# Tuning a nanobody against S23 ribosomal protein

The target is S23 ribosomal protein. The nanobody's site combines several helical segments, a glycine-containing loop and the C-terminal tail.

Target sequence: MAGSYKDLIVWQRAIQMTLAVYKLSAAFPKDETYGLTSQIRRASVSVASNIAEGYGRGSRGEYRQFLGIARGSNCEVQTQLFIARELGYGTPGLQKDADDLSDQVGKMLHALLDKLNRPSTN

Starting nanobody: QLQLVESGGGLVQAGGSMRLSCAASRNITNYLLGWHRQAPGKQRELVAKIGGRGAIYADSVKGRFTISRDNTKNTVYLQMNSLKVEDTAVYYCAALDLNTLDDYWGQGTQVTVSS

The two are predicted to dock like this:
Amino acid sequence: MAGSYKDLIVWQRAIQMTLAVYKLSAAFPKDETYGLTSQIRRASVSVASNIAEGYGRGSRGEYRQFLGIARGSNCEVQTQLFIARELGYGTPGLQKDADDLSDQVGKMLHALLDKLNRPSTN
Amino acid sequence: QLQLVESGGGLVQAGGSMRLSCAASRNITNYLLGWHRQAPGKQRELVAKIGGRGAIYADSVKGRFTISRDNTKNTVYLQMNSLKVEDTAVYYCAALDLNTLDDYWGQGTQVTVSS
């Protein structure tokens, strides 16, 4: 029964990052509701969603493809976190939490993709 | 370390059916699972793979073979219908750990299709 993408460590970390992004962005100015707040939340959700999609597909190449998309979305999150910090949005503690988690997700995705880019018969 | 043990191979008449099983030594939920085959004098080729939901098949077996998995029994299956002489090969179970990307292979099981 259970969807096993929930046992993927990179997926678990991406979920933690998304929750951190939601906590941080809850304090963004109301003027940003349909701007940066919406954008960063959508990008963070996309990271975990694409990891799960890759898991659901039936091949190594498809797993690589969707992890690549997840990496792109994670870069988007990191950029939007930088913008939020430069604008003074959120608190330093919540900023650090989201930064640390997005960095961990990025490193995990990089390591997986580096291995997936090597030739394999499996 | 994951161990894979295939069973269910043997001799079968063309047009017949056969089901292969692959028992894993631990939970397979986080694995991409598949079957490959190697005929005498040929390179090993993909037969089928199954992720968490979706499956893919080699063109030569589409519509005839079905891959499935039972995560509660740590087992992956290959149902082979409408067998042809050209399906004769050693069939290998394979697994890719989606967390570590380590590859695992079984020892293989012989399938012989007689005309």

Numbering runs sequentially along each chain, without an antibody scheme. CDR1 lies against target Ser4, Asp7 and Leu8, CDR2 follows the target backbone at Tyr55 and Gly56, and CDR3 reaches target Tyr63, Leu112, Leu116 and the terminal Asn122.

All structures and binding effects here are calculated, and only experiments could confirm them. Each mutant is built from and compared with the running best, initially the starting nanobody.

## 1. p.Ile50His/p.Leu98Met

With p.Ile50His/p.Leu98Met, predicted binding is reduced. Binder Ile50 only grazes target Gly58, whereas Leu98 packs against target Tyr55 and Tyr63 and hydrogen-bonds to the latter through its backbone. The mutant cannot be placed reliably, and either change could be responsible.

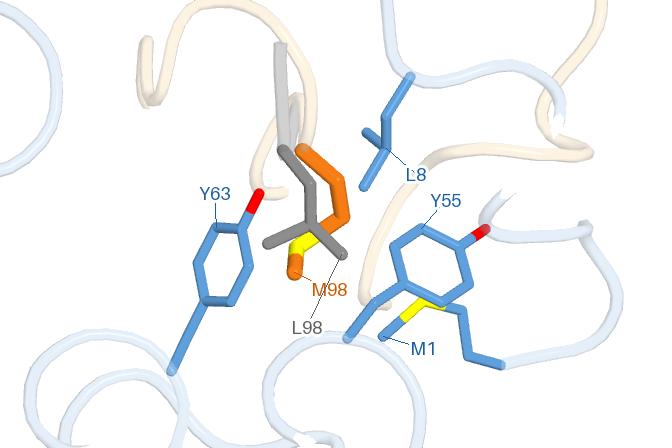
The p.Leu98Met change near target Met1, Leu8, Tyr55 and Tyr63, with the old side chain gray, the new orange and target residues blue. Each close-up shows one of several predicted models, with close polar atoms joined by dashes; the discussion ignores those that don't recur across predictions.

## 2. p.Ala94Gln

Predicted binding is essentially unchanged by p.Ala94Gln. Both side chains merely brush target Asn122, so the added amide apparently finds no useful partner. Binder Asp103 also stops packing against that residue. Ala94 stays.

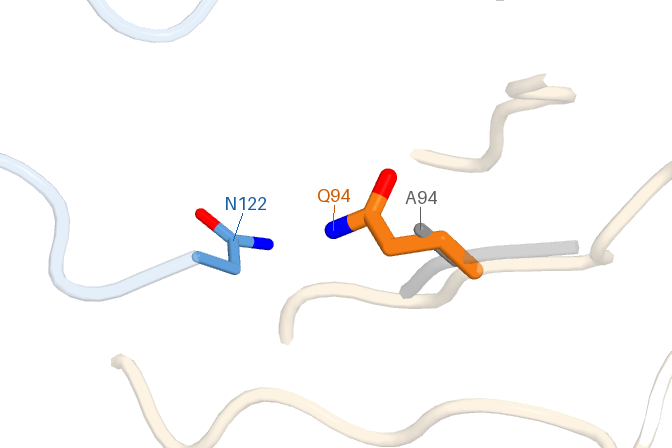
The p.Ala94Gln change beside target Asn122.

## 3. p.Gly52Pro/p.Asp103Arg

The calculation strongly disfavors p.Gly52Pro/p.Asp103Arg. Binder Gly52 normally shares a backbone hydrogen bond with target Tyr55, while Asp103 hydrogen-bonds to and rests against target Asn122. Proline restricts the backbone and arginine reverses the charge, but no dependable pose emerges to show what happens.

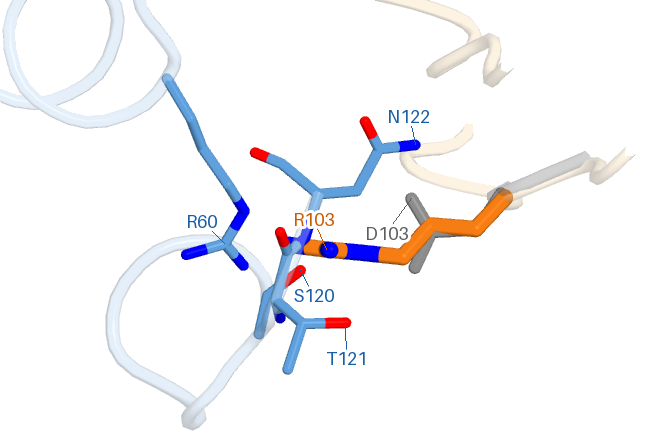
The p.Asp103Arg change, overlaid on the earlier pose, with target Arg60, Ser120, Thr121 and Asn122.

## 4. p.Asn30Asp/p.Ala94Arg

The pair p.Asn30Asp/p.Ala94Arg is computed to be very unfavorable. Asn30 in CDR1 lies against target Asp7 and Leu8, so aspartate could bring like charges together. Arginine may also be difficult to fit at the base of CDR3. Without a trustworthy pose, both explanations are tentative.

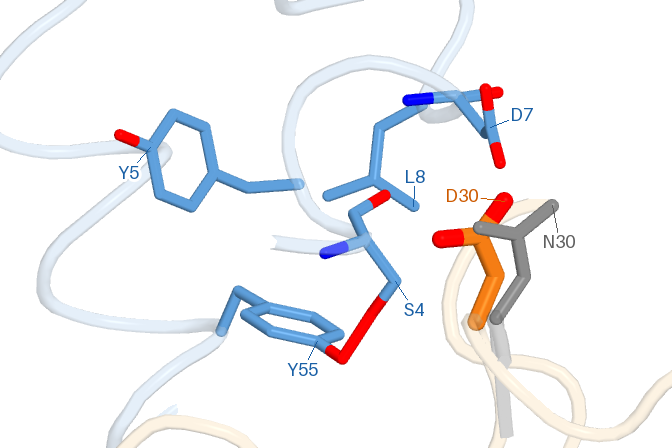
The p.Asn30Asp change, overlaid on the earlier pose, with target Ser4, Asp7, Leu8 and Tyr55.

## 5. p.Ile50Ser

With p.Ile50Ser, predicted binding is greatly reduced, and the complex becomes uncertain. The faint contact between binder Ile50 and target Gly58 does not explain this. The isoleucine may instead support CDR2 through hydrophobic packing within the nanobody.

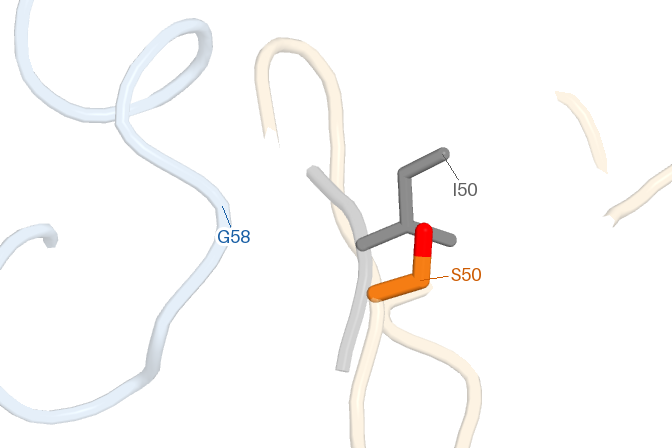
The p.Ile50Ser change beside target Gly58.

## 6. p.Asn99Tyr/p.Asp103Leu

The mutant p.Asn99Tyr/p.Asp103Leu is heavily disfavored by the calculation. In the running best, Asn99 touches target Leu8 and hydrogen-bonds to the backbone of target Ile9, while Asp103 bonds to target Asn122. Tyrosine may be too long for the first bond and leucine's side chain cannot make the second, though the mutant's placement is unresolved.

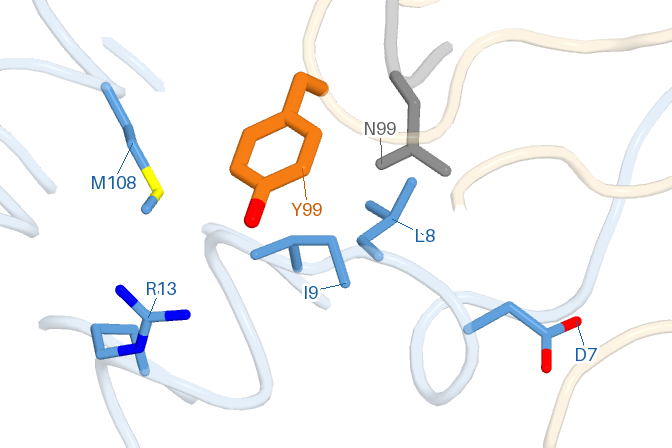
The p.Asn99Tyr change among target Asp7, Leu8, Ile9, Arg13 and Met108.

## 7. p.Gly51Asp/p.Gly54Gln

Predicted binding falls sharply with p.Gly51Asp/p.Gly54Gln. Binder Gly51 skims target Tyr55, Arg57 and Gly58, and binder Gly54 shares a backbone hydrogen bond with target Gly56. The mutant has no reliable pose, perhaps because one or both polar side chains crowd this close approach.

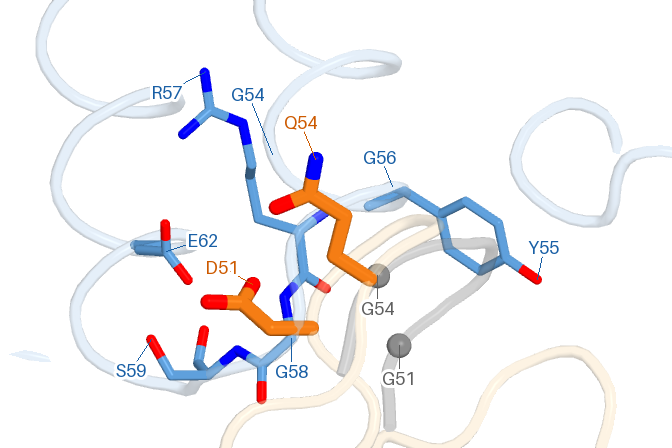
The p.Gly51Asp/p.Gly54Gln changes, overlaid on the earlier pose, with target Gly54 through Ser59 and Glu62.

## 8. p.Leu101Ile

The calculation strongly favors p.Leu101Ile, which becomes the running best. In CDR3, leucine contacts target Tyr63, Leu112, Lys115 and Leu116, and isoleucine keeps all but Tyr63 in this model. The contacts alone do not explain the gain. Branching nearer the backbone may steady the loop or better fit this largely nonpolar patch.

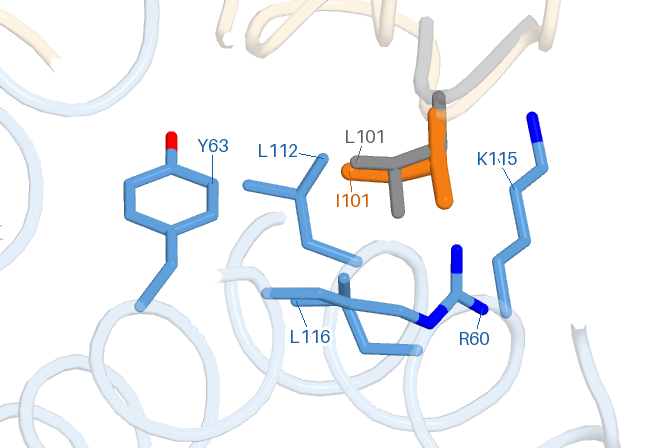
The p.Leu101Ile change among target Arg60, Tyr63, Leu112, Lys115 and Leu116.

## 9. p.Gly52Thr

The change p.Gly52Thr is computed to be highly unfavorable. Threonine packs against target Tyr55 and bonds to its backbone, replacing glycine's backbone-to-backbone link. Binder Asn30 gains hydrogen bonds to target Asp7 and Tyr55 but loses its packing with Leu8, and binder Thr29 and Lys49 lose their bonds to target Tyr55 and Asn122, respectively. Making room for a side chain seems to shift the wider interface.

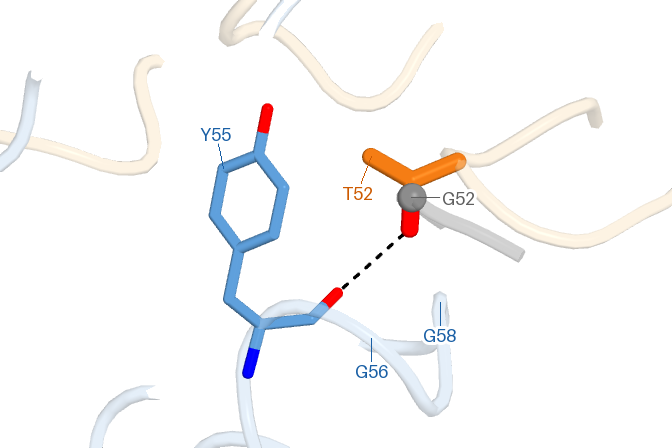
The p.Gly52Thr change beside target Tyr55, Gly56 and Gly58.

## 10. p.Leu98His/p.Asp103Asn

With p.Leu98His/p.Asp103Asn, predicted binding is much reduced, and no pose is convincing. Histidine is more polar than the leucine that meets target Tyr55 and Tyr63. Asparagine removes the charge of binder Asp103, which in the running best bonds to target Ser120 and Asn122. Either could be costly.

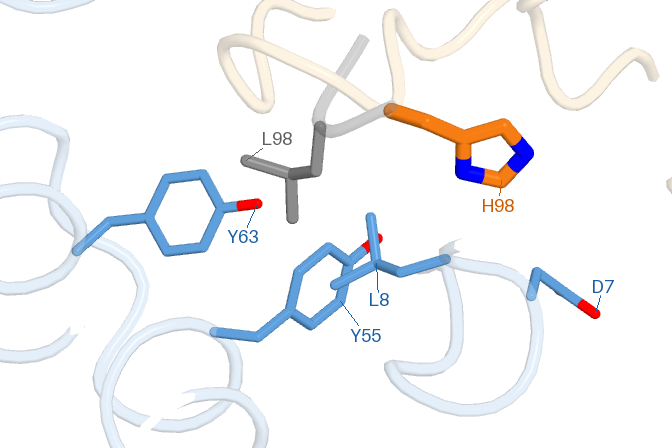
The p.Leu98His change near target Asp7, Leu8, Tyr55 and Tyr63.

## 11. p.Thr29Val

The change p.Thr29Val leaves predicted binding about the same. Similarly shaped valine preserves both the packing against target Ser4 and the hydrogen bond from the binder backbone to target Tyr55. The hydroxyl appears dispensable, but the running best keeps Thr29.

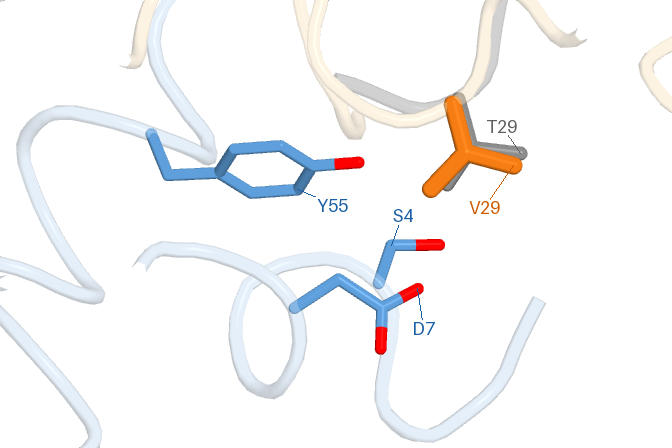
The p.Thr29Val change near target Ser4, Asp7 and Tyr55.

## 12. p.Gly52Pro/p.Gly54Ala

The calculation disfavors p.Gly52Pro/p.Gly54Ala. Binder Pro52 touches target Tyr55 without glycine's backbone hydrogen bond, and binder positions 53 and 54 both lose theirs to target Gly56. New bonds from binder Asn30 to target Asp7 and Tyr55, and from binder Asn71 to target Met1, apparently cannot offset the lost CDR2 pairing.

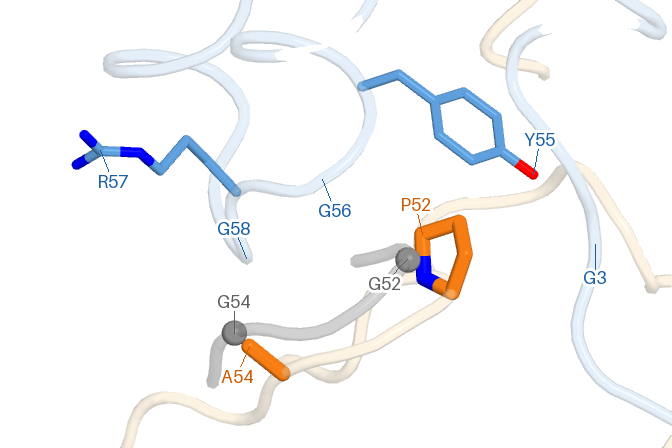
The p.Gly52Pro/p.Gly54Ala changes with target Gly3 and Tyr55 through Gly58.

## 13. p.Lys49Arg

Predicted binding is reduced by p.Lys49Arg. This CDR2 arginine keeps lysine's charge and its hydrogen bond to the backbone of target Asn122, and adds contact with target Gly58. Nothing in these contacts accounts for the decline.

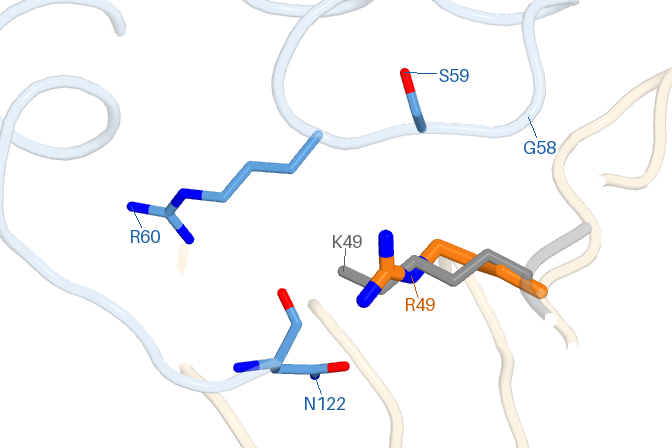
The p.Lys49Arg change near target Gly58, Ser59, Arg60 and Asn122.

## 14. p.Leu32Asn

The mutant p.Leu32Asn is computed to be unfavorable. Leu32 in CDR1 spans target Gly58, Ser59 and Arg60, whereas asparagine reaches only Gly58. The nonpolar side chain probably covers this loop more effectively.

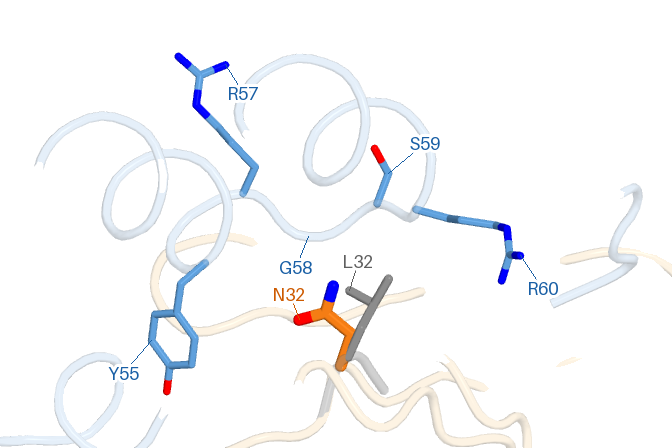
The p.Leu32Asn change beside target Tyr55 and Arg57 through Arg60.

## 15. p.Leu98Val

With p.Leu98Val, predicted binding drops steeply, leaving no dependable pose. Valine is still hydrophobic, but may be too short to reproduce leucine's packing against target Tyr55 and Tyr63. A need for leucine's particular shape would also fit the methionine and histidine mutants, although each carries a second change.

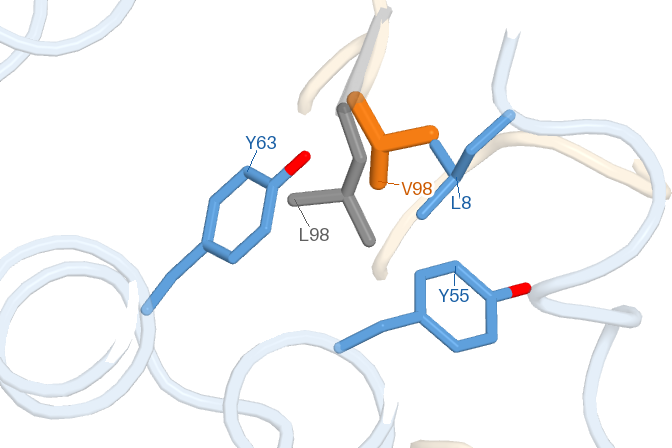
The p.Leu98Val change near target Leu8, Tyr55 and Tyr63.

## 16. p.Gly54Ala

On its own, p.Gly54Ala is favored by the calculation and joins Ile101 in the running best. Alanine retains the backbone hydrogen bond with target Gly56 and adds packing against target Arg57. A methyl group seems to fit here, which points to proline as the likely problem in mutant 12.

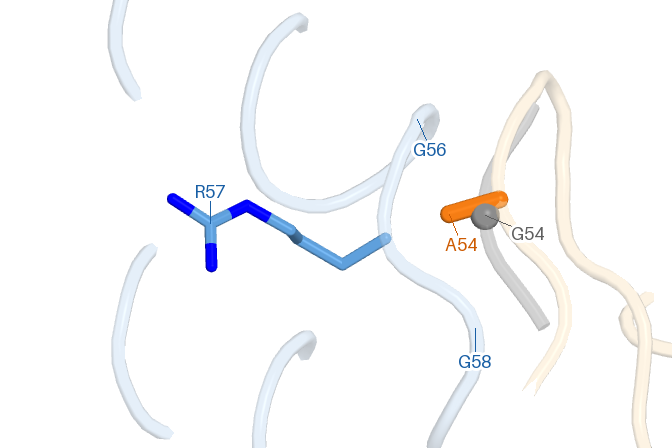
The p.Gly54Ala change beside target Gly56, Arg57 and Gly58.

## 17. p.Asn30Ile/p.Leu96Val

Predicted binding is improved by p.Asn30Ile/p.Leu96Val, and both changes are kept. In the preceding running best, Asn30 only brushes target Leu8 and Tyr55, whereas isoleucine settles against target Asp7 and Leu8. At binder position 96, packing moves from target Arg60 to Asn122, while binder His36 stops packing against the latter. Better nonpolar contact may help, but neither change is tested alone.

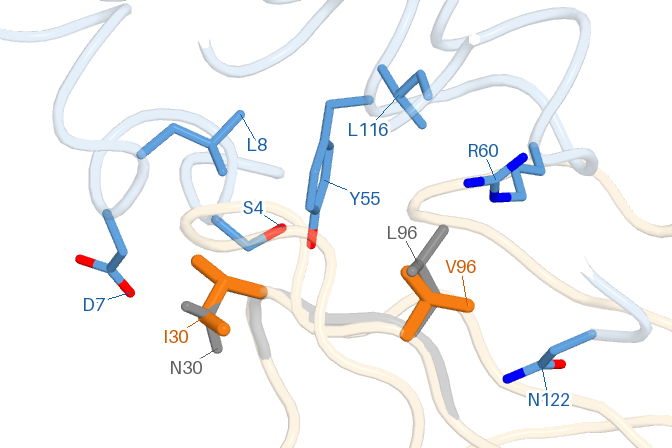
The p.Asn30Ile/p.Leu96Val changes with target Asp7, Leu8, Tyr55, Arg60 and Asn122.

## What the target wants from a binder

The best design overall is p.Asn30Ile/p.Gly54Ala/p.Leu96Val/p.Leu101Ile, with a confidently modelled interface and predicted binding greatly improved over the start.

Final sequence: QLQLVESGGGLVQAGGSMRLSCAASRNITIYLLGWHRQAPGKQRELVAKIGGRAAIYADSVKGRFTISRDNTKNTVYLQMNSLKVEDTAVYYCAAVDLNTIDDYWGQGTQVTVSS

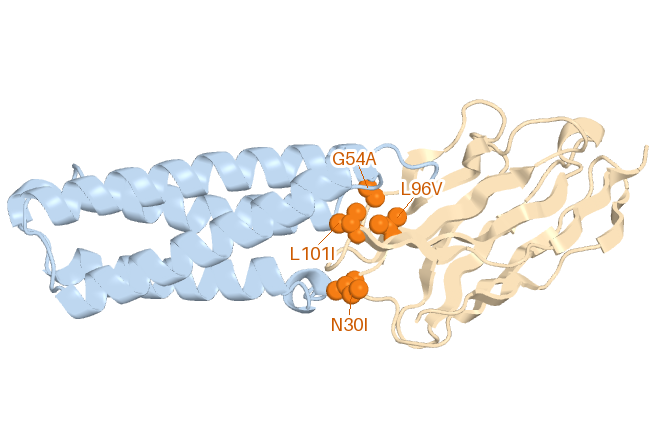
The final complex, with the target pale blue, the binder pale orange and side chains that differ from the start as orange spheres.

The predictions favor carefully shaped hydrophobic side chains: binder Leu98 against target Tyr55 and Tyr63, Ile101 against target Leu112, Lys115 and Leu116, and Leu32 across target Gly58 to Arg60. Binder Ile30 and Val96 are favored as a pair, while position 29 accepts threonine or valine.

In CDR2, they favor intact backbone pairing with target Tyr55 and Gly56, with glycine at binder position 52, alanine at 54, and Lys49 and Ile50 retained. Binder Asn99 and Asp103 supply hydrogen bonds near the target's N and C termini, although neither is changed in isolation.

The calculations argue against adding a side chain at binder position 52, shortening Leu98, or making Leu32 or Ile50 polar. Even conservative swaps need individual checks, since closely related side chains can differ greatly in predicted binding at this site.